Interviewer: The site is on holo-[acyl-carrier-protein] synthase from Eubacteriales, and it consists largely of strands that mix greasy side chains with hydroxyl groups and a few charges. How does a 66-residue helical minibinder satisfy such a surface?

The target sequence is: MTGLGTDMIEIRRIEQALRRPAFAQRVFTQAERDWLDGQGNNLPQSAAGLFCAKEAVAKALGTGFRNGLNLKDIEISHTELGAPFVLHPHRNFLLSIAHCQSYATATAILLDGGNAE

The starting binder is: SPELEYFKEQAQKAKEKSDIASPTIQLMISVAEKTKNPNLKKMLIDAINSNLKKYYAAMKEYEEGQ

Predicted complex (target, then binder):
């Protein structure tokens, strides 16, 4: 299966959602929440980046909004140098995340078992 | 492809003004250049165009909000 997903969101919307503890528990895995806890003042941007990444991955899988995908089933992790990657599901993804002051965006590309990054 | 060369130019201009779009669009361009899957290539080209429009609109709103 070869898929593509992109997403873009205002960081403020994620910042507002984070004021409700149930949001983070519903969206992020424990490992992701632990990583976010280490982001300090960058927490809103980092959370928005992870949210966009999960949405992009869901779209690339083709299961996006239609099947009510649980965003906790998707886990984003980081290499020692800080580069994001899709840890779960364990598929051949390419992933990029970016943000500015107001917006976060992500692109996920699922390859047909060709080159892993 | 003339379309991909145009997109590279637009991504460079976006990078010069802001970095929000450049890494994610560069990834799509890179895969579109390499892929032998015509459906994926078309999807990437369409997504690049759509995302450039969104990023330019977002940059304009940010600049006007300053």
């Amino acid at each position: 299966m070869t898929g593509l997903g992109t997403d873009m969101i205002e960081i403020r919307r994620i910042e507002q959602a984070l004021r409700r503890p149930a949001f983070a528990q519903r969206v992020f895995t424990q490992a992701e929440r632990d990583w976010l806890d280490g982001q300090g003042n960058n927490l809103p941007q980092s959370a928005a980046g992870l949210f966009c990444a999960k949405e992009a991955v869901a779209k690339a899988l083709g299961t996006g909004f239609r099947n009510g995908l649980n965003l906790k089933d998707i886990e984003i992790s980081h290499t020692e140098l800080g580069a994001p990657f899709v840890l779960h599901p364990h598929r051949n993804f390419l992933l990029s995340i970016a943000h500015c002051q107001s917006y976060a965006t992500a692109t996920a590309i699922l390859l047909d078992g060709g080159n892993a990054e | 492809s003339p379309e991909l060369e145009y997109f590279k130019e637009q991504a460079q201009k976006a990078k010069e003004k802001s970095d929000i779009a450049s890494p994610t669009i560069q990834l799509m361009i890179s895969v579109a250049e390499k892929t032998k899957n015509p459906n994926l290539k078309k999807m990437l080209i369409d997504a690049i165009n759509s995302n450039l429009k969104k990023y330019y609109a977002a940059m304009k709103e940010y600049e006007e909000g300053q």

Designer: It has to cover nonpolar patches without leaving buried polar groups unpartnered. All structures and outcomes here are computed from modeled complexes, and none is measured.

Interviewer: What is the expected effect on binding of the binder mutations A21V, T24Q, K36T and N51L together?

Designer: They are expected to enhance it, and this becomes the parent sequence. The starting binder has no reliable placement. Now Q24, on helix 2, hydrogen-bonds to the target's S96, T105 and T107, while L51, on helix 3, rests against target M8. V21 grazes the target, and loop residue T36 makes no lasting contact. Polar meets polar and greasy meets greasy, but no single mutation can take the credit.

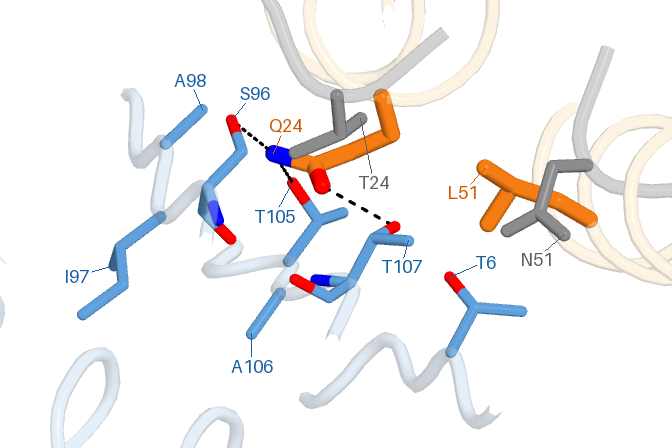
T24Q and N51L near target T6, S96, T105 and T107, with old side chains gray, new ones orange and target residues blue. The close-ups each come from a single predicted structure, whose polar contacts are dashed; the description keeps to bonds found in a majority of the models.

Interviewer: True or false: relative to the parent sequence, M28I would favor binding.

Designer: False; it is predicted to disfavor binding strongly. M28, on helix 2, lies against target T107, and with isoleucine the binder has no dependable placement. A shorter, branched side chain probably lacks methionine's flexible reach. M28 stays.

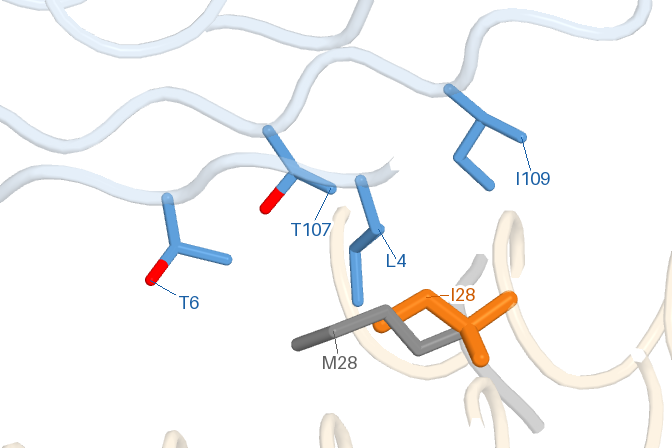
M28I with target L4, T6, T107 and I109.

Interviewer: Tighter or looser binding after L51Q?

Designer: Looser, by prediction, so L51 stays. Leucine leans on target M8, whereas glutamine only brushes target T6. The binder shifts, and although its L44 reaches target I109, its I20 and Q24 lose hydrogen bonds to target T105. An amide seems a poor neighbor for the nonpolar M8.

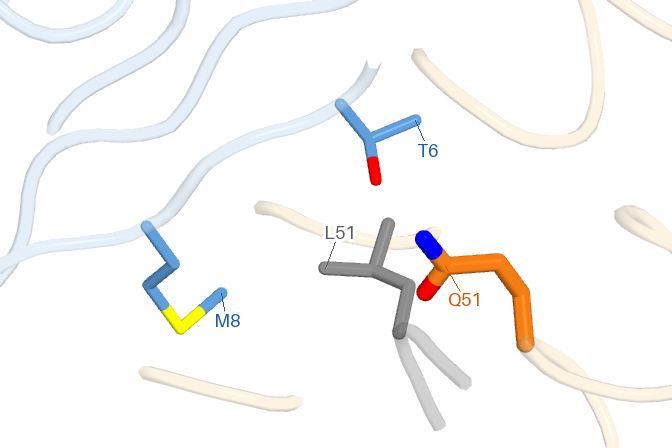
L51Q with target T6 and M8.

Interviewer: If I20V were the only difference from the parent sequence, would binding remain the same?

Designer: No, it is predicted to increase, and V20 is carried forward. This loop residue still nestles against the target's H99, C100 and Y103 through T105, and keeps its backbone hydrogen bond to T105. It gives up target A98. The smaller nonpolar group may fit more easily, but the contacts don't explain the gain.

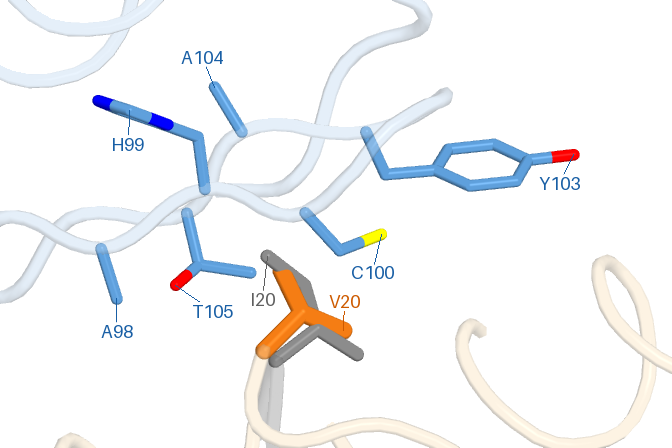
I20V with target A98, H99, C100, Y103 and T105.

Interviewer: What should L40F with L44K do to binding?

Designer: The pair is expected to diminish it greatly, and is dropped. These helix 3 leucines touch target T2 and L4, respectively, and after the change no convincing complex emerges. The ring may crowd its surroundings, or the charge may sit badly beside L4; this design cannot separate the two.

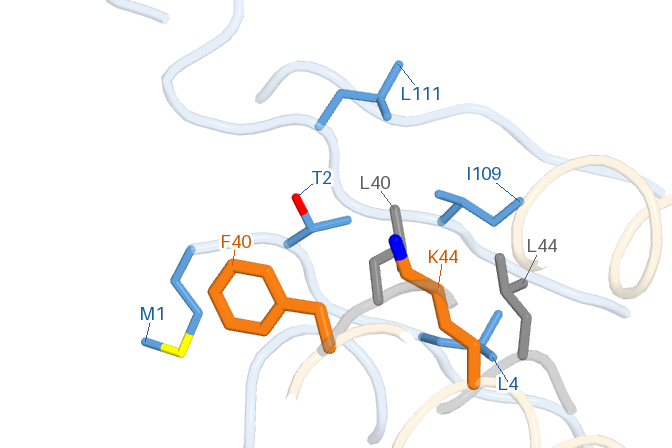
L40F and L44K with target M1, T2, L4 and I109.

Interviewer: True or false: M43Q, L44A and E61R together would favor binding.

Designer: True, in the prediction, and all three join the parent sequence. All lie on helix 3. Q43 keeps methionine's contact with target G3 and L4 and adds hydrogen bonds to the backbone of target L4 and K59. A44 retains only a light touch on L4. R61 replaces a like-charge encounter with target E10 by a salt bridge. The binder's loop also resettles, with V20 and V21 forming backbone hydrogen bonds to target Y103 as V20 leaves T105. The new polar pairings plausibly help, though none is tested alone here.

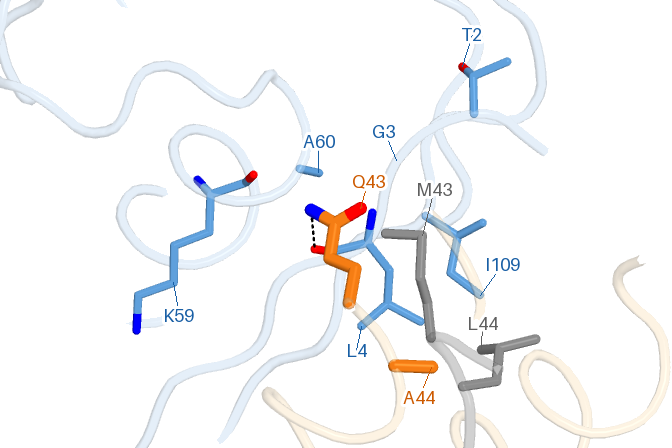
M43Q and L44A with target G3, L4, K59 and I109.

Interviewer: Tighter or looser after A44E and A47R?

Designer: Much looser, the model predicts, and both alanines stay. They skim target L4, with A47 also near target T6, and the variant finds no trustworthy position. Long charged side chains probably cannot be accommodated where helix 3 passes so close to the strand.

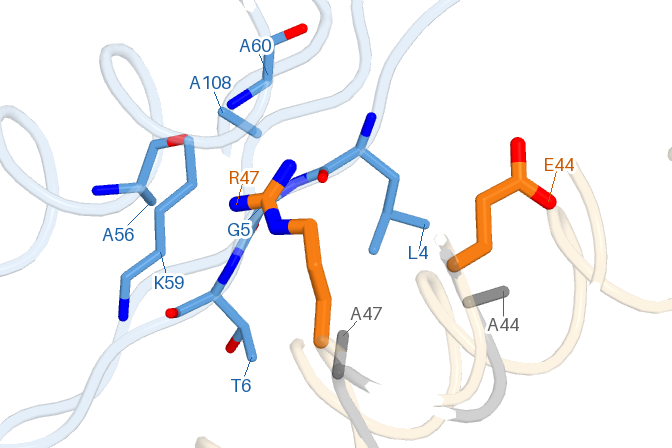
A44E and A47R laid onto the earlier design's pose, with target L4, G5, T6 and K59.

Interviewer: With V21A, Q43R, R61E and G65S as the only differences, would binding hold steady?

Designer: No, it is predicted to fall sharply, so the set is discarded. A21 loses valine's snug contact and backbone hydrogen bond with target Y103, and V20 loses its bond too, although binder D19 gains one. R43 still bonds to the backbone of target K59 but leaves G3 and L4. E61 pairs with target R12, yet faces the like charge of E10. Position 65 has no regular partner either way. The damage could come from several places.

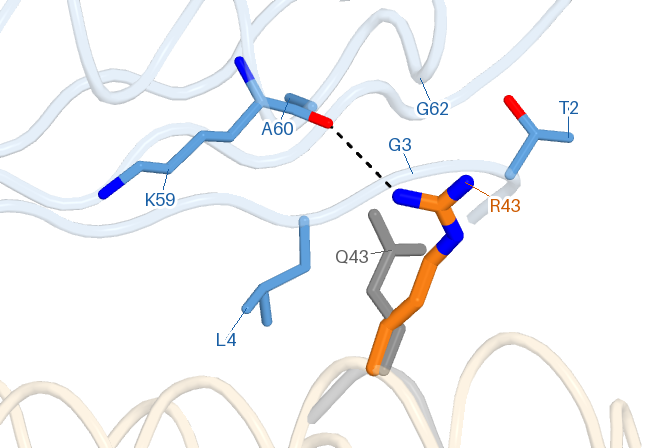
Q43R with target G3, L4, K59 and A60.

Interviewer: What effect do you expect from E3Q with M28L?

Designer: I expect diminished binding, and neither is kept. Position 3, on helix 1, stays clear of the target. In this parent sequence M28 spans target L4, T6 and T107, and leucine misses T6. Binder residues Q24, L27 and V31 also lose contacts, although L40 gains target L4. As with isoleucine, shorter reach is a plausible cause, but E3Q may contribute.

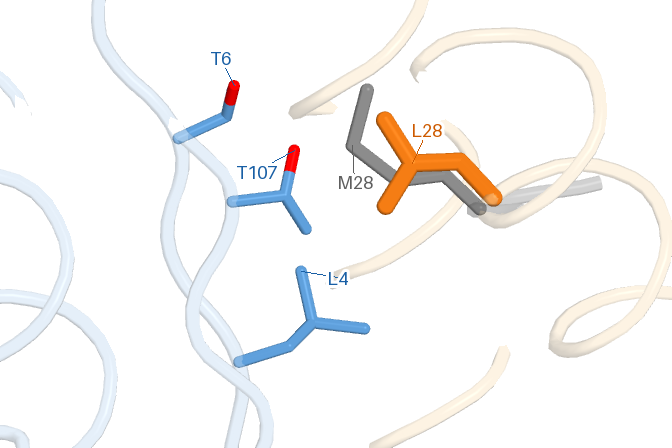
M28L with target L4, T6 and T107.

Interviewer: True or false: K54I would favor binding.

Designer: False; the prediction is heavily against it, and K54 remains. This helix 3 lysine forms a salt bridge with target D7 and lies along M8, despite the nearby positive charge of target K59. With isoleucine, the model cannot place the binder with assurance. Lysine apparently supplies both a greasy stem and a charged tip, and isoleucine offers D7 nothing.

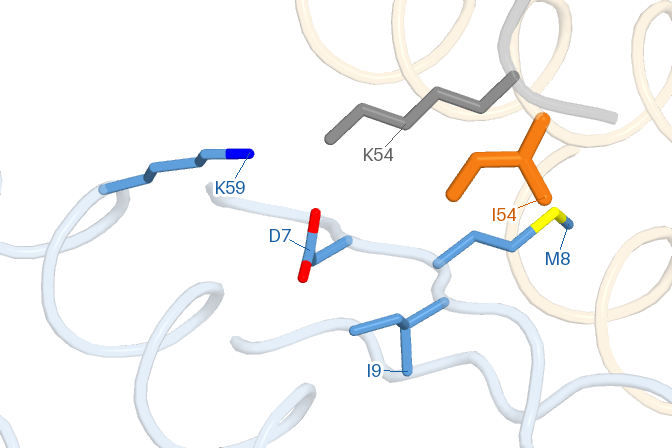
K54I laid onto the earlier design's pose, with target D7, M8 and K59.

Interviewer: Tighter or looser with D19N and L51F?

Designer: Far looser, as modeled, so both are set aside. Loop residue D19 only grazes target Y103, while L51 sits against target M8. The variant has no reliable docking arrangement. Phenylalanine may be too bulky there, though the lost charge at 19 could also matter.

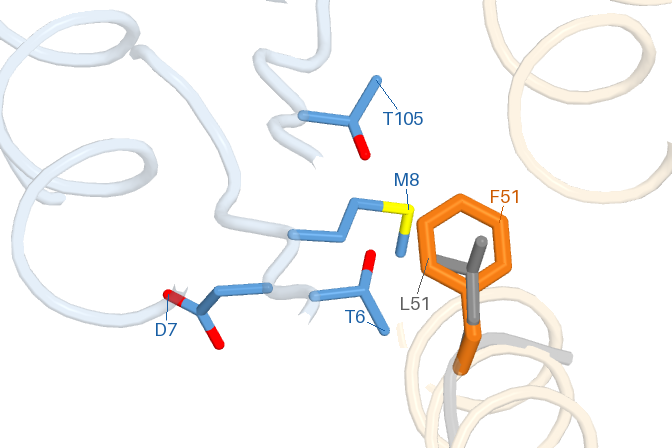
L51F with target T6, D7, M8 and T105.

Interviewer: If L27I were the only difference, would binding remain the same?

Designer: Yes, it is predicted to stay about level, and the parent sequence keeps L27. This helix 2 leucine rests on target T107 and I109, while isoleucine touches those and S96 only lightly. The position seems to tolerate another nonpolar shape of the same size.

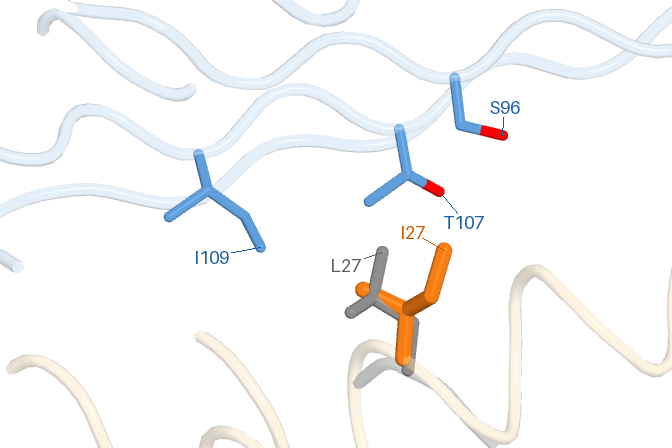
L27I with target S96, T107 and I109.

Interviewer: What is the expected effect of V20S, Q24F, L27V and A44Y?

Designer: Greatly diminished binding is expected, and none is retained. No credible complex is modeled. Serine removes the nonpolar surface facing target A98 through C100, and phenylalanine cannot make Q24's hydrogen bonds to target S96 and T107. Valine shortens the reach toward target I109, and tyrosine adds bulk beside target L4. Any of these could be responsible.

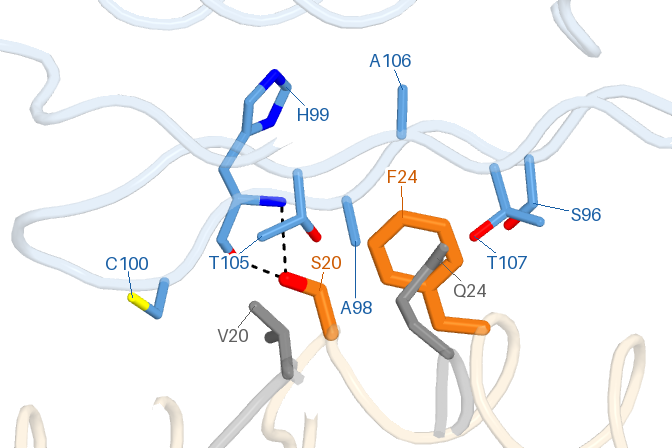
V20S and Q24F with target S96, A98, H99, C100 and T107.

Interviewer: True or false: Q43H would favor binding.

Designer: False; it is predicted to disfavor binding, so Q43 stays. Histidine only brushes target L4, losing the contact with G3 and the hydrogen bonds to the backbone of L4 and K59. A rigid ring probably cannot place its polar atoms as glutamine's flexible amide does.

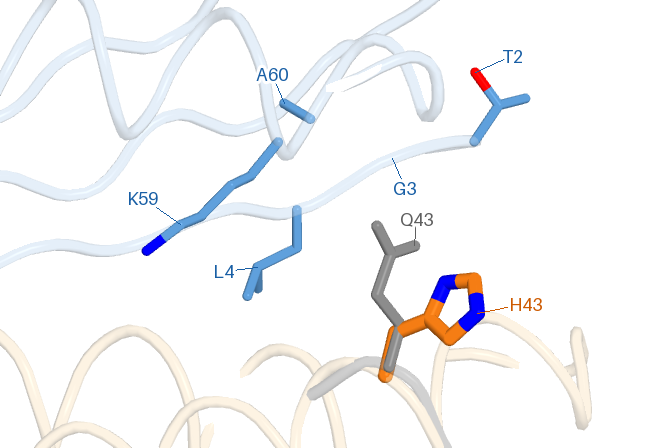
Q43H with target G3, L4 and K59.

Interviewer: Tighter or looser after V20T?

Designer: Much looser, in the prediction, and V20 is retained. Threonine keeps contact with target A98 and hydrogen-bonds to Y103, but no longer nestles against H99, C100 or Y103. Binder V21 loses its backbone hydrogen bond to Y103, and binder Q43 loses its close fit with G3 and L4. Since threonine is nearly valine's shape, the likely trouble is a hydroxyl in a spot suited to nonpolar groups.

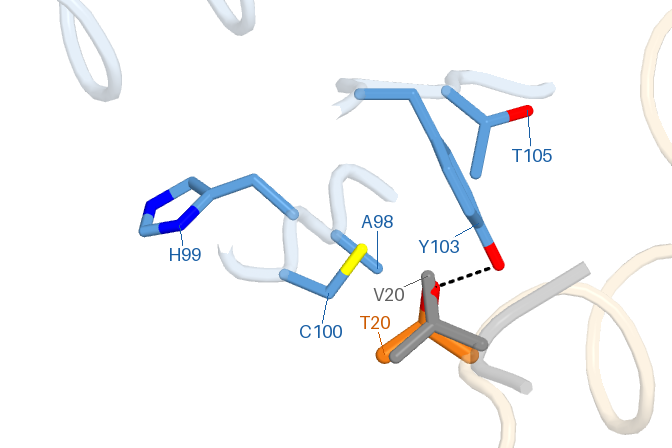
V20T with target A98, H99, C100 and Y103.

Interviewer: If S18G and G65S were the only differences, would binding be unchanged?

Designer: No, it is predicted to increase, and both are kept. Neither position has a persistent target partner before or after, so contacts don't explain this. Glycine may let the loop leading into V20 bend more comfortably, but that is conjecture, and G65S on helix 3 may play a part.

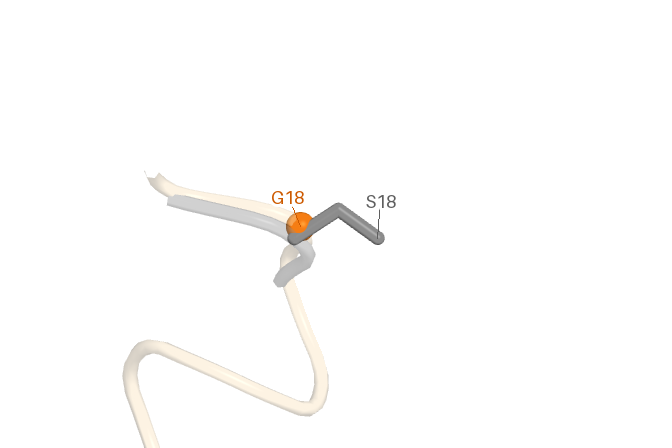
S18G, with no target residue close enough to be drawn.

Interviewer: Which design comes out best overall?

Designer: That last one, which has a confidently modeled interface and is predicted to bind far better than the start. It carries S18G, I20V, A21V, T24Q, K36T, M43Q, L44A, N51L, E61R and G65S.

Its sequence is: SPELEYFKEQAQKAKEKGDVVSPQIQLMISVAEKTTNPNLKKQAIDAINSLLKKYYAAMKRYEESQ

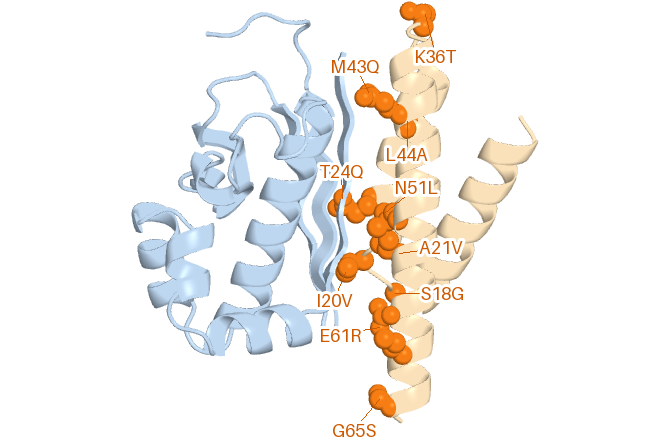
The whole final complex, with the target pale blue, the binder pale orange and side chains that differ from the start as orange spheres.

Interviewer: So what does this target want from a binder?

Designer: The predictions favor compact nonpolar residues at binder positions 20 and 21, with backbone hydrogen bonds to target Y103, and glutamine at 24 for target S96 and T107. They favor leucine or isoleucine at 27 and methionine at 28 over the target's L4, T107 and I109, and leucine at 51 against target M8. The binder's V31, L40 and Y55 extend that nonpolar cover. K54 suits target D7, and R61 appears to suit target E10, despite nearby R12. Glutamine fares better than histidine at 43, though it is not among the final model's main contacts.

The predictions argue against polar groups at 20 or 51, branching at 28 and losing the lysine at 54. Less certainly, because those mutations come in groups, they discourage aromatic rings at 24, 40 and 51, and large charged or aromatic side chains where 44 and 47 approach the strand.